Interviewer: The target is the FDX-ACB domain of human mitochondrial phenylalanine--tRNA ligase: SKYPAVINDISFWLPSENYAENDFYDLVRTIGGDLVEKVDLIDKFVHPKTHKTSHCYRITYRHMERTLSQREVRHIHQALQEAAVQLLGVEGR

The starting binder is an antibody Fv: VH: EVQLVQSGAEVKKPGSSVKVSCKASGGTFSRSIISWVRQAPGQGLEWMGGILIVTDNTNYAQKFQGRVTITADESTSTAYMELSSLRSEDTAVYYCARLLTDSDRGVHSWGQGTLVTVSS VL: NFMLTQPHSVSESPGKTVTISCTRSSGSIRLDFVYWYQQRPGSAPTTVIYRNNERPSGVPDRFSGSIDSSSNSASLTISGLKTEDEADYYCQSIEIPDLIWVFGGGTKLTVL

Folding the sequences together gives this model.
């Protein structure tokens, strides 16, 4: 695409059970649709005291026909954060 | 607190259409997923479809594909469900339900229901 | 796509404990969270359990939820039954990624 990307990260603590990376990738596609160019897992961290695992994903948003506004992307990204909490049981970081 | 208030009961003739509204108050409407669920007399809950408000993406149950249209108006915080080509078996209470809010972590909110009666 | 199967009815005496099952037809019960709704006659459903075993604010702790991988089912357990618990109960899951809501057929709880 000739239009600029908008990059947003999402970090969260994983639930103790039933988390799969593919469920997150699928959710991102469902929420973001064609506006999501790619999703990269860019960090994993295990808390030394609690043993909770945190993941950080980088989501690249891009439209093939126009420039995305920061406001549009913020709304989609926030909807994704809320859906991840409710549907995947993650805890926002 | 999140509340969903639906439009009033309707009586319709077979072959016509009905459009039910669902006005949200509280929480952030633009980040919501609104689903529509119906319940025929003496029957269980049946999912019709839903809408992700921020993108207007919709998904419909296969049974209702082609007859149901779900839309939303962010300026009035109102979602709509329109069901066309009504038949007597479409007589039911129609509910809207909200999947996500900032204040309702993981808890669905339900509207009060709208009775739609289809009779000749 | 999967189905959720519930018993048609259950009954039990006040003060006792009842368990309502919700069996998933295909794929593991662990794949998608289970939600439980209470519906009294003439009223909209209300949530009594979300995400398998969590209670919304205001729901008494005598309501509990669980899942069991060996039977591929979820359960709603109500202890210390009260006459006001007499209602229809539905289990529900949301199929990811398409966000399809799947409801069980509902269970009528009678408190005798």
């Amino acid at each position: 695409s000739k239009y600029p990307a908008v990059i947003n990260d999402i970090s969260f603590w994983l639930p103790s059970e039933n988390y799969a990376e593919n469920d997150f990738y699928d959710l991102v596609r469902t929420i973001g649709g064609d506006l999501v160019e790619k999703v990269d897992l860019i960090d994993k961290f295990v808390h030394p005291k609690t043993h909770k695992t945190s993941h950080c994903y980088r989501i690249t948003y891009r439209h093939m026909e126009r420039t995305l506004s920061q406001r549009e992307v913020r709304h989609i990204h926030q909807a994704l954060q809320e859906a991840a909490v409710q549907l995947l049981g993650v805890e926002g970081r | 607190e999140v509340q969903l208030v639906q439009s009033g009961a309707e009586v319709k003739k077979p072959g016509s259409s009905v459009k039910v509204s669902c006005k949200a108050s509280g929480g952030t409407f633009s980040r919501s997923i609104i689903s529509w669920v119906r319940q025929a007399p003496g029957q269980g809950l049946e999912w019709m479809g839903g809408i992700l408000i921020v993108t207007d993406n919709t998904n419909y149950a296969q049974k209702f594909q082609g007859r149901v249209t779900i839309t939303a108006d962010e300026s009035t915080s109102t979602a709509y469900m329109e069901l066309s080509s009504l038949r007597s078996e479409d007589t039911a209470v129609y509910y809207c339900a909200r999947l996500l809010t900032d204040s309702d972590r993981g808890v669905h909110s339900w509207g009060q229901g709208t009775l739609v009666t289809v009779s000749s | 796509n999967f189905m959720l199967t519930q018993p048609h009815s259950v009954s039990e005496s006040p003060g006792k404990t009842v368990t309502i099952s919700c069996t998933r037809s295909s794929g593991s019960i662990r794949l998608d969270f289970v939600y439980w709704y209470q519906q009294r006659p003439g009223s909209a459903p209300t949530t009594v359990i979300y995400r398998n075993n969590e209670r919304p604010s205001g729901v008494p702790d005598r309501f509990s939820g669980s899942i069991d991988s060996s039977s591929n089912s979820a359960s709603l357990t109500i202890s210390g039954l009260k006459t006001e618990d007499e209602a229809d109960y539905y289990c529900q899951s949301i199929e990811i990624p398409d966000l399809i809501w799947v409801f069980g057929g509902g269970t009528k709880l009678t408190v005798l």

What is the site like?

Designer: It is largely helical, spanning target residues from Asp23 to Gly32 and His75 to Leu88, plus nearby loops. Numbering is sequential along each chain. Binder residues carry VH or VL, and unmarked residues are the target's. All structures and outcomes here are computed predictions, unverified by measurement.

Interviewer: The first step is VH T101L, in CDR-H3. The start has no reliable pose, so the threonine's contacts are unknown. What's the effect on binding?

Designer: Positive, by prediction, so this becomes the baseline, the best design so far, on which we build. The leucine rests against Ala83, whose small nonpolar surface probably suits it better than a polar threonine.

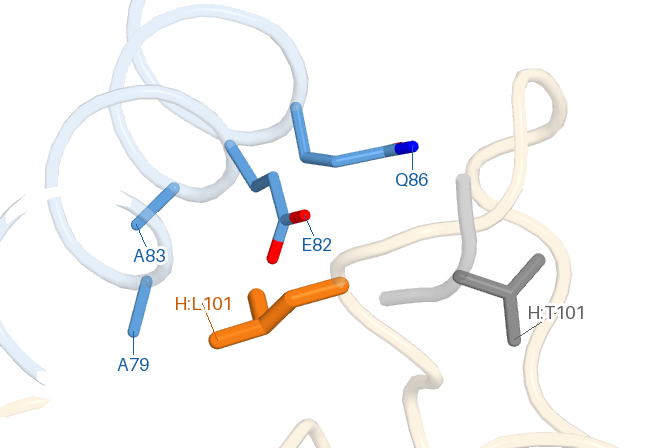
VH T101L, with the old side chain gray, the new one orange, and target Ala79, Glu82, Ala83 and Gln86 blue. Dashes in these pictures mark polar contacts in a single prediction; the text follows the consensus of the predictions, so the two can differ.

Interviewer: VH Ser103 has a backbone hydrogen bond to Gln86, while VL Arg30 forms a salt bridge with Glu17 and touches Asn18. After VH S103T/VL R30G, does the binder hold more or less avidly?

Designer: Less avidly, the prediction suggests, and the baseline stands. No dependable pose emerges. Threonine's branching or the loss of arginine could be responsible, but this step cannot separate them.

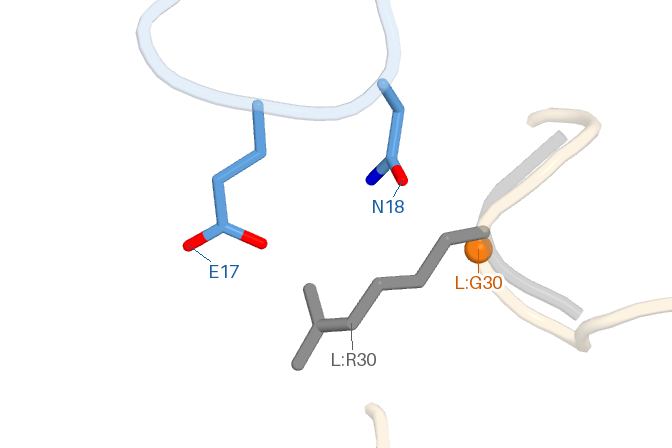
VL R30G beside target Glu17 and Asn18.

Interviewer: In CDR-L3, VL Ile96 lies against Leu87 and VL Leu99 against Thr30. After VL I96Y/L99Y, how well does it bind?

Designer: Far less well, as modelled, so neither substitution stays. The pose becomes uncertain. Two bulky aromatic rings may not fit where the aliphatic side chains sit, though either alone could be the problem.

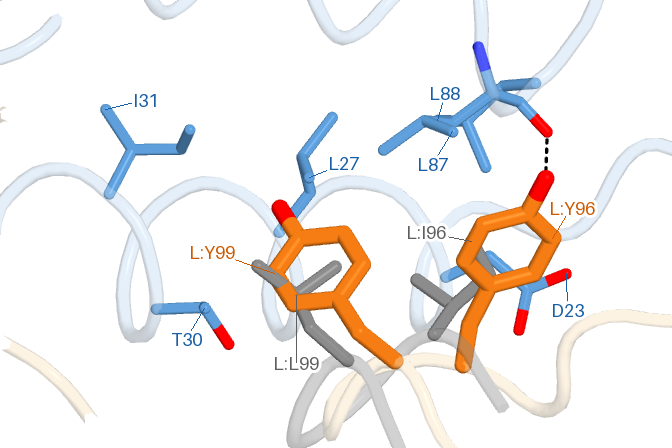
VL I96Y/L99Y with target Asp23, Leu27, Thr30, Ile31, Leu87 and Leu88.

Interviewer: In the same loop, VL Asp98 only grazes Thr30. If we make VL D98G, do we lose affinity?

Designer: No, predicted affinity rises greatly, giving a new baseline. The glycine makes a backbone hydrogen bond to Thr30. VL Ile96 gains one too and contacts Asp26, while VL Pro97 loses its bond to Thr30. Glycine's flexibility probably lets the loop resettle, and removing a negative charge near Asp26 may help.

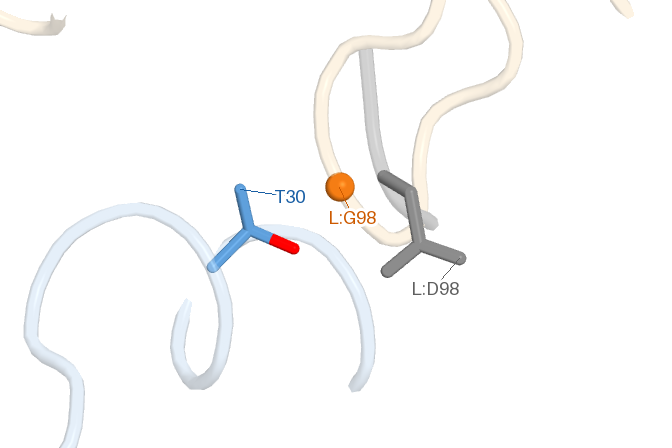
VL D98G beside target Thr30.

Interviewer: VH Arg31, in CDR-H1, hydrogen-bonds to Gln78, leans on Ala79 and forms a salt bridge with Glu82. What does VH R31S do to binding?

Designer: The predicted effect is neutral, and the baseline keeps arginine. Serine merely brushes Glu82. Elsewhere, VH Val54 trades His75 for Ala79 and VL Ser28 bonds to Asn18, so rearrangement may offset the losses.

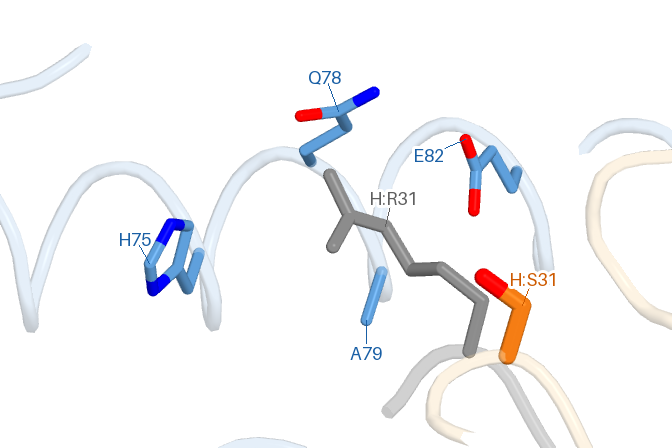
VH R31S with target His75, Gln78, Ala79 and Glu82.

Interviewer: VH Leu52, in CDR-H2, contacts Ile31, and VH Asp102, in CDR-H3, sits against the like-charged Glu82. After VH L52V/D102E, is binding more or less avid?

Designer: More avid, as computed, and both join the baseline. Valine still meets Ile31, while glutamate stays near Glu82 without pressing on it. VH Thr55 and VH Asn57 gain hydrogen bonds to the backbone of Ile31, the latter also to that of Thr30, although VL Ile96 loses its Thr30 bond and Leu87 contact. A smaller side chain might let CDR-H2 approach more closely, but neither substitution can take sole credit.

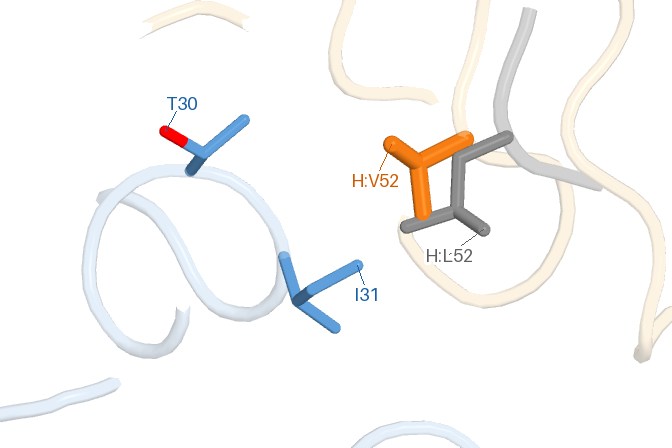
VH L52V beside target Thr30 and Ile31.

Interviewer: VH Leu101 now covers Ala79 and Ala83, with a backbone hydrogen bond to Gln86. How well does VH L101F bind?

Designer: Much less well, by prediction, so leucine stays. Phenylalanine reaches Glu82, Ala83, Gln86 and Leu87, but gives up Ala79 and the backbone bond. With leucine also ahead of threonine, this spot seems to suit a medium-sized hydrophobic side chain.

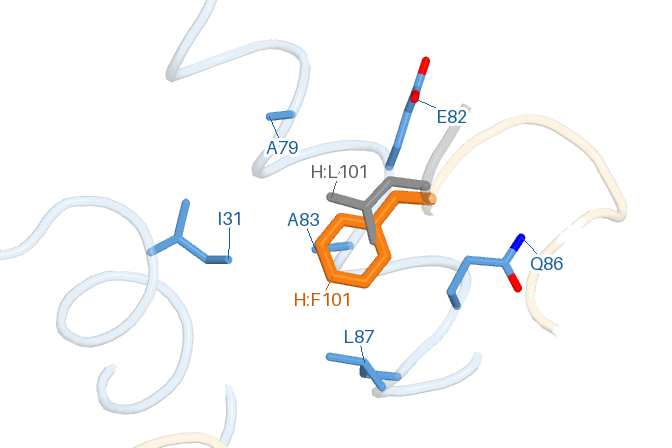
VH L101F with target Ile31, Ala79, Glu82, Ala83, Gln86 and Leu87.

Interviewer: VL Arg30, in CDR-L1, still pairs with Glu17 and touches Asn18, and VL Pro97 rests on Asp26. Does VL R30G/P97S cost affinity?

Designer: No, a slight gain is predicted, and both carry forward. Glycine just skims Asn18, and serine keeps the Asp26 contact, which doesn't explain the gain. The Glu17 salt bridge looks dispensable here. That casts suspicion on VH S103T in the earlier pair, though the backgrounds differ.

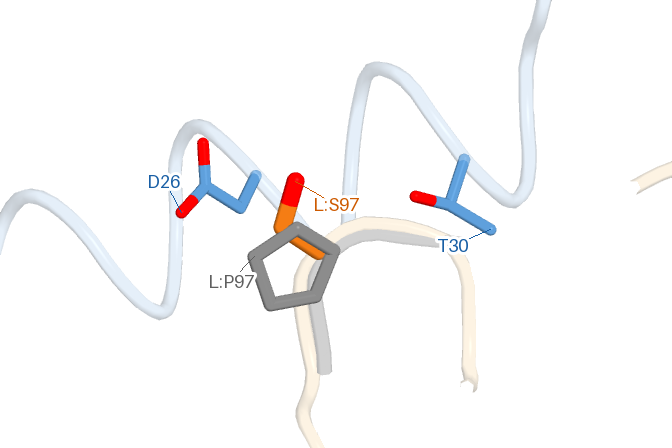
VL P97S beside target Asp26 and Thr30.

Interviewer: VH Asp104, in CDR-H3, has no lasting target contact. What's the effect of VH D104K?

Designer: Neutral, as modelled, leaving the baseline alone. Lysine hardly reaches Glu82, while VH Arg31 loses its salt bridge there and VH Leu101 its bond to Gln86. New packing elsewhere may compensate.

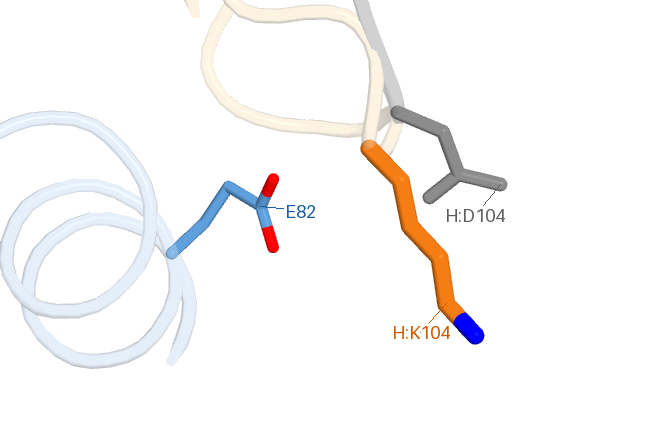
VH D104K beside target Glu82.

Interviewer: Nearby, VH Gly106 makes a backbone hydrogen bond to Gln86. Does VH G106Q bind more or less avidly?

Designer: Apparently neither; predicted binding is about unchanged, and glycine remains. Glutamine only grazes Gln86, and the backbone bonds from VH Leu101 and VH Ser103 go too. Added packing, including VL Phe33 against Gln86, may balance that.

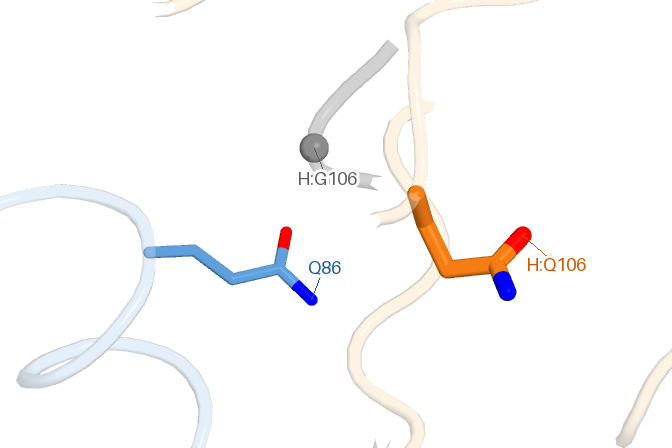
VH G106Q beside target Gln86.

Interviewer: VL Arg51, in CDR-L2, lightly touches Val85 and Gln86. After VL R51Q, how well does it bind?

Designer: It is expected to bind far less well, so arginine stays. Glutamine packs against Gln86 and bonds to its backbone, yet VH Arg31 loses Gln78 and Ala79, and VH Leu101 loses Ala79. CDR-H1 gains contacts with His75 instead. The local gain may come with an unfavorable shift of VH.

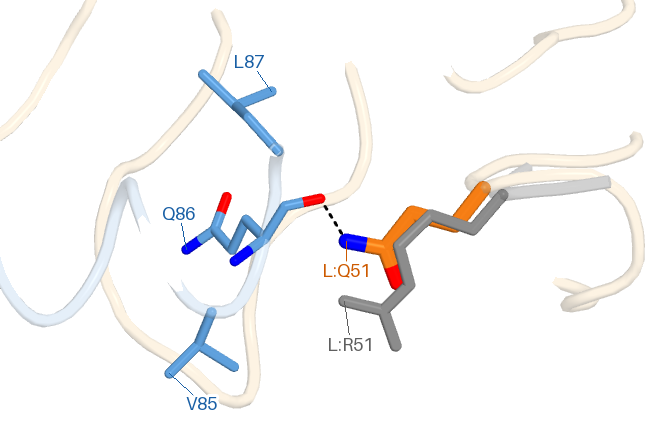
VL R51Q with target Val85, Gln86 and Leu87.

Interviewer: VH Thr55, in CDR-H2, bonds to the Ile31 backbone and nestles against Gly32 and Ile76. If we make VH T55Y, do we lose affinity?

Designer: Yes, predicted affinity falls sharply, and the baseline holds. The binder can no longer be placed reliably. Tyrosine is probably too large for this spot, with its hydroxyl too far out to replace threonine's.

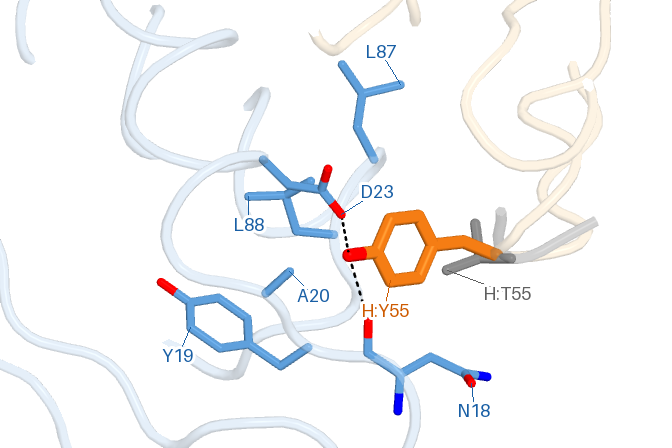
VH T55Y, with the old binder laid onto the new pose, and target Asn18, Tyr19, Ala20, Asp23, Leu87 and Leu88.

Interviewer: Its neighbor VH Val54 sits against His75, Ile76 and Ala79. What's the effect of VH V54D?

Designer: Strongly negative, by prediction, so valine is kept. There is no trustworthy pose to inspect, but burying a charge against this mostly nonpolar patch would likely be costly.

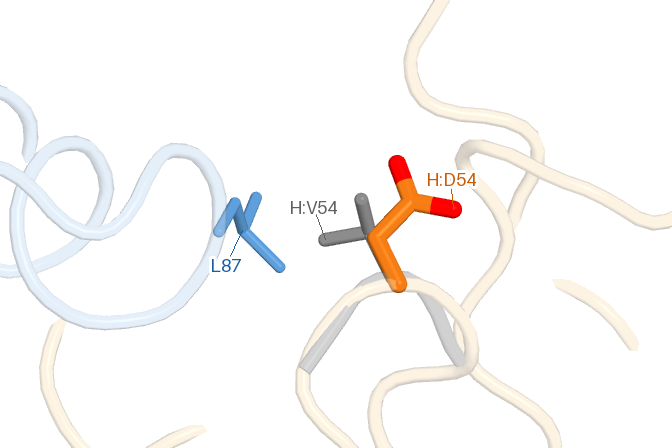
VH V54D, with the old binder laid onto the new pose, and target Leu87.

Interviewer: Neither VH Asp104 nor VL Asp32, in CDR-L1, touches the target consistently. After VH D104K/VL D32R, is binding more or less avid?

Designer: Neither, it seems; computed binding is about the same, and the baseline is retained. Lysine brushes Gln86, and arginine forms a salt bridge with Asp23. Such a pair may add little if water already satisfies both charges.

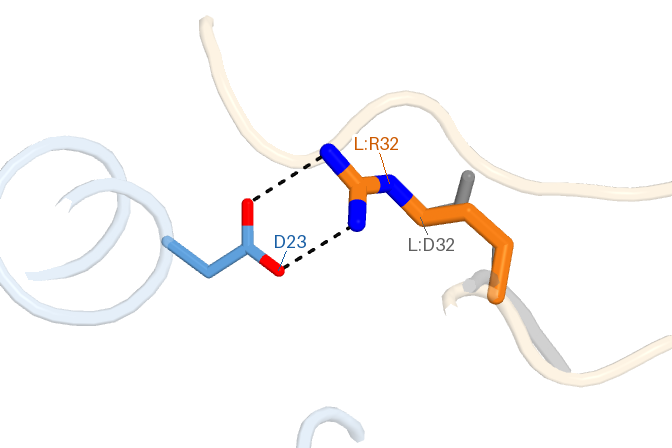
VL D32R beside target Asp23.

Interviewer: Which design is best overall?

Designer: The one carrying VH L52V/T101L/D102E and VL R30G/P97S/D98G. It has a confidently modelled interface and is predicted to bind far better than the start: VH: EVQLVQSGAEVKKPGSSVKVSCKASGGTFSRSIISWVRQAPGQGLEWMGGIVIVTDNTNYAQKFQGRVTITADESTSTAYMELSSLRSEDTAVYYCARLLLESDRGVHSWGQGTLVTVSS VL: NFMLTQPHSVSESPGKTVTISCTRSSGSIGLDFVYWYQQRPGSAPTTVIYRNNERPSGVPDRFSGSIDSSSNSASLTISGLKTEDEADYYCQSIEISGLIWVFGGGTKLTVL

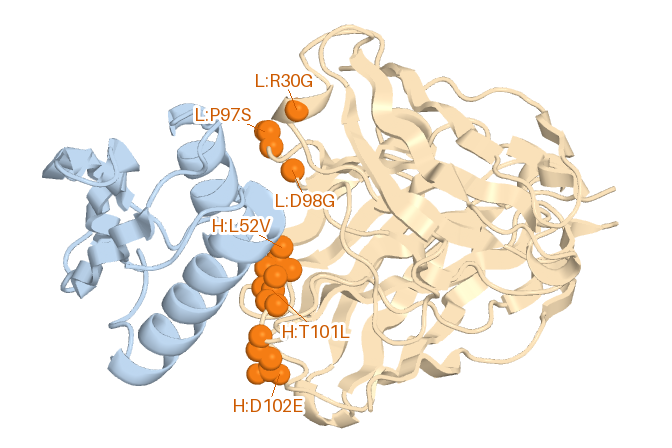
The final complex, with the target pale blue, the binder pale orange, and side chains that differ from the start as orange spheres.

Interviewer: So what does this target want from a binder?

Designer: The predictions favor modestly sized aliphatic side chains against its helices: VH Leu101 on Ala79 and Ala83, VH Val54 on His75, Ile76 and Ala79, VH Val52 on Ile31, and VL Ile96 on Asp26, Leu27 and Leu88. VH Leu99 and VL Phe33 cover Leu87.

They also favor a small hydrogen-bonding residue at VH position 55, glycine at VL position 98 for a backbone bond to Thr30, and arginine at VL position 51 despite its faint contact. The CDR-H3 backbone bonds to Gln86 and the VH Arg31 salt bridge appear exchangeable for other contacts.

They argue against aromatic rings at VH positions 55 and 101, paired tyrosines at VL positions 96 and 99, and a negative charge at VH position 54. Adding positive charge at VH position 104, alone or with VL position 32, brings no predicted benefit.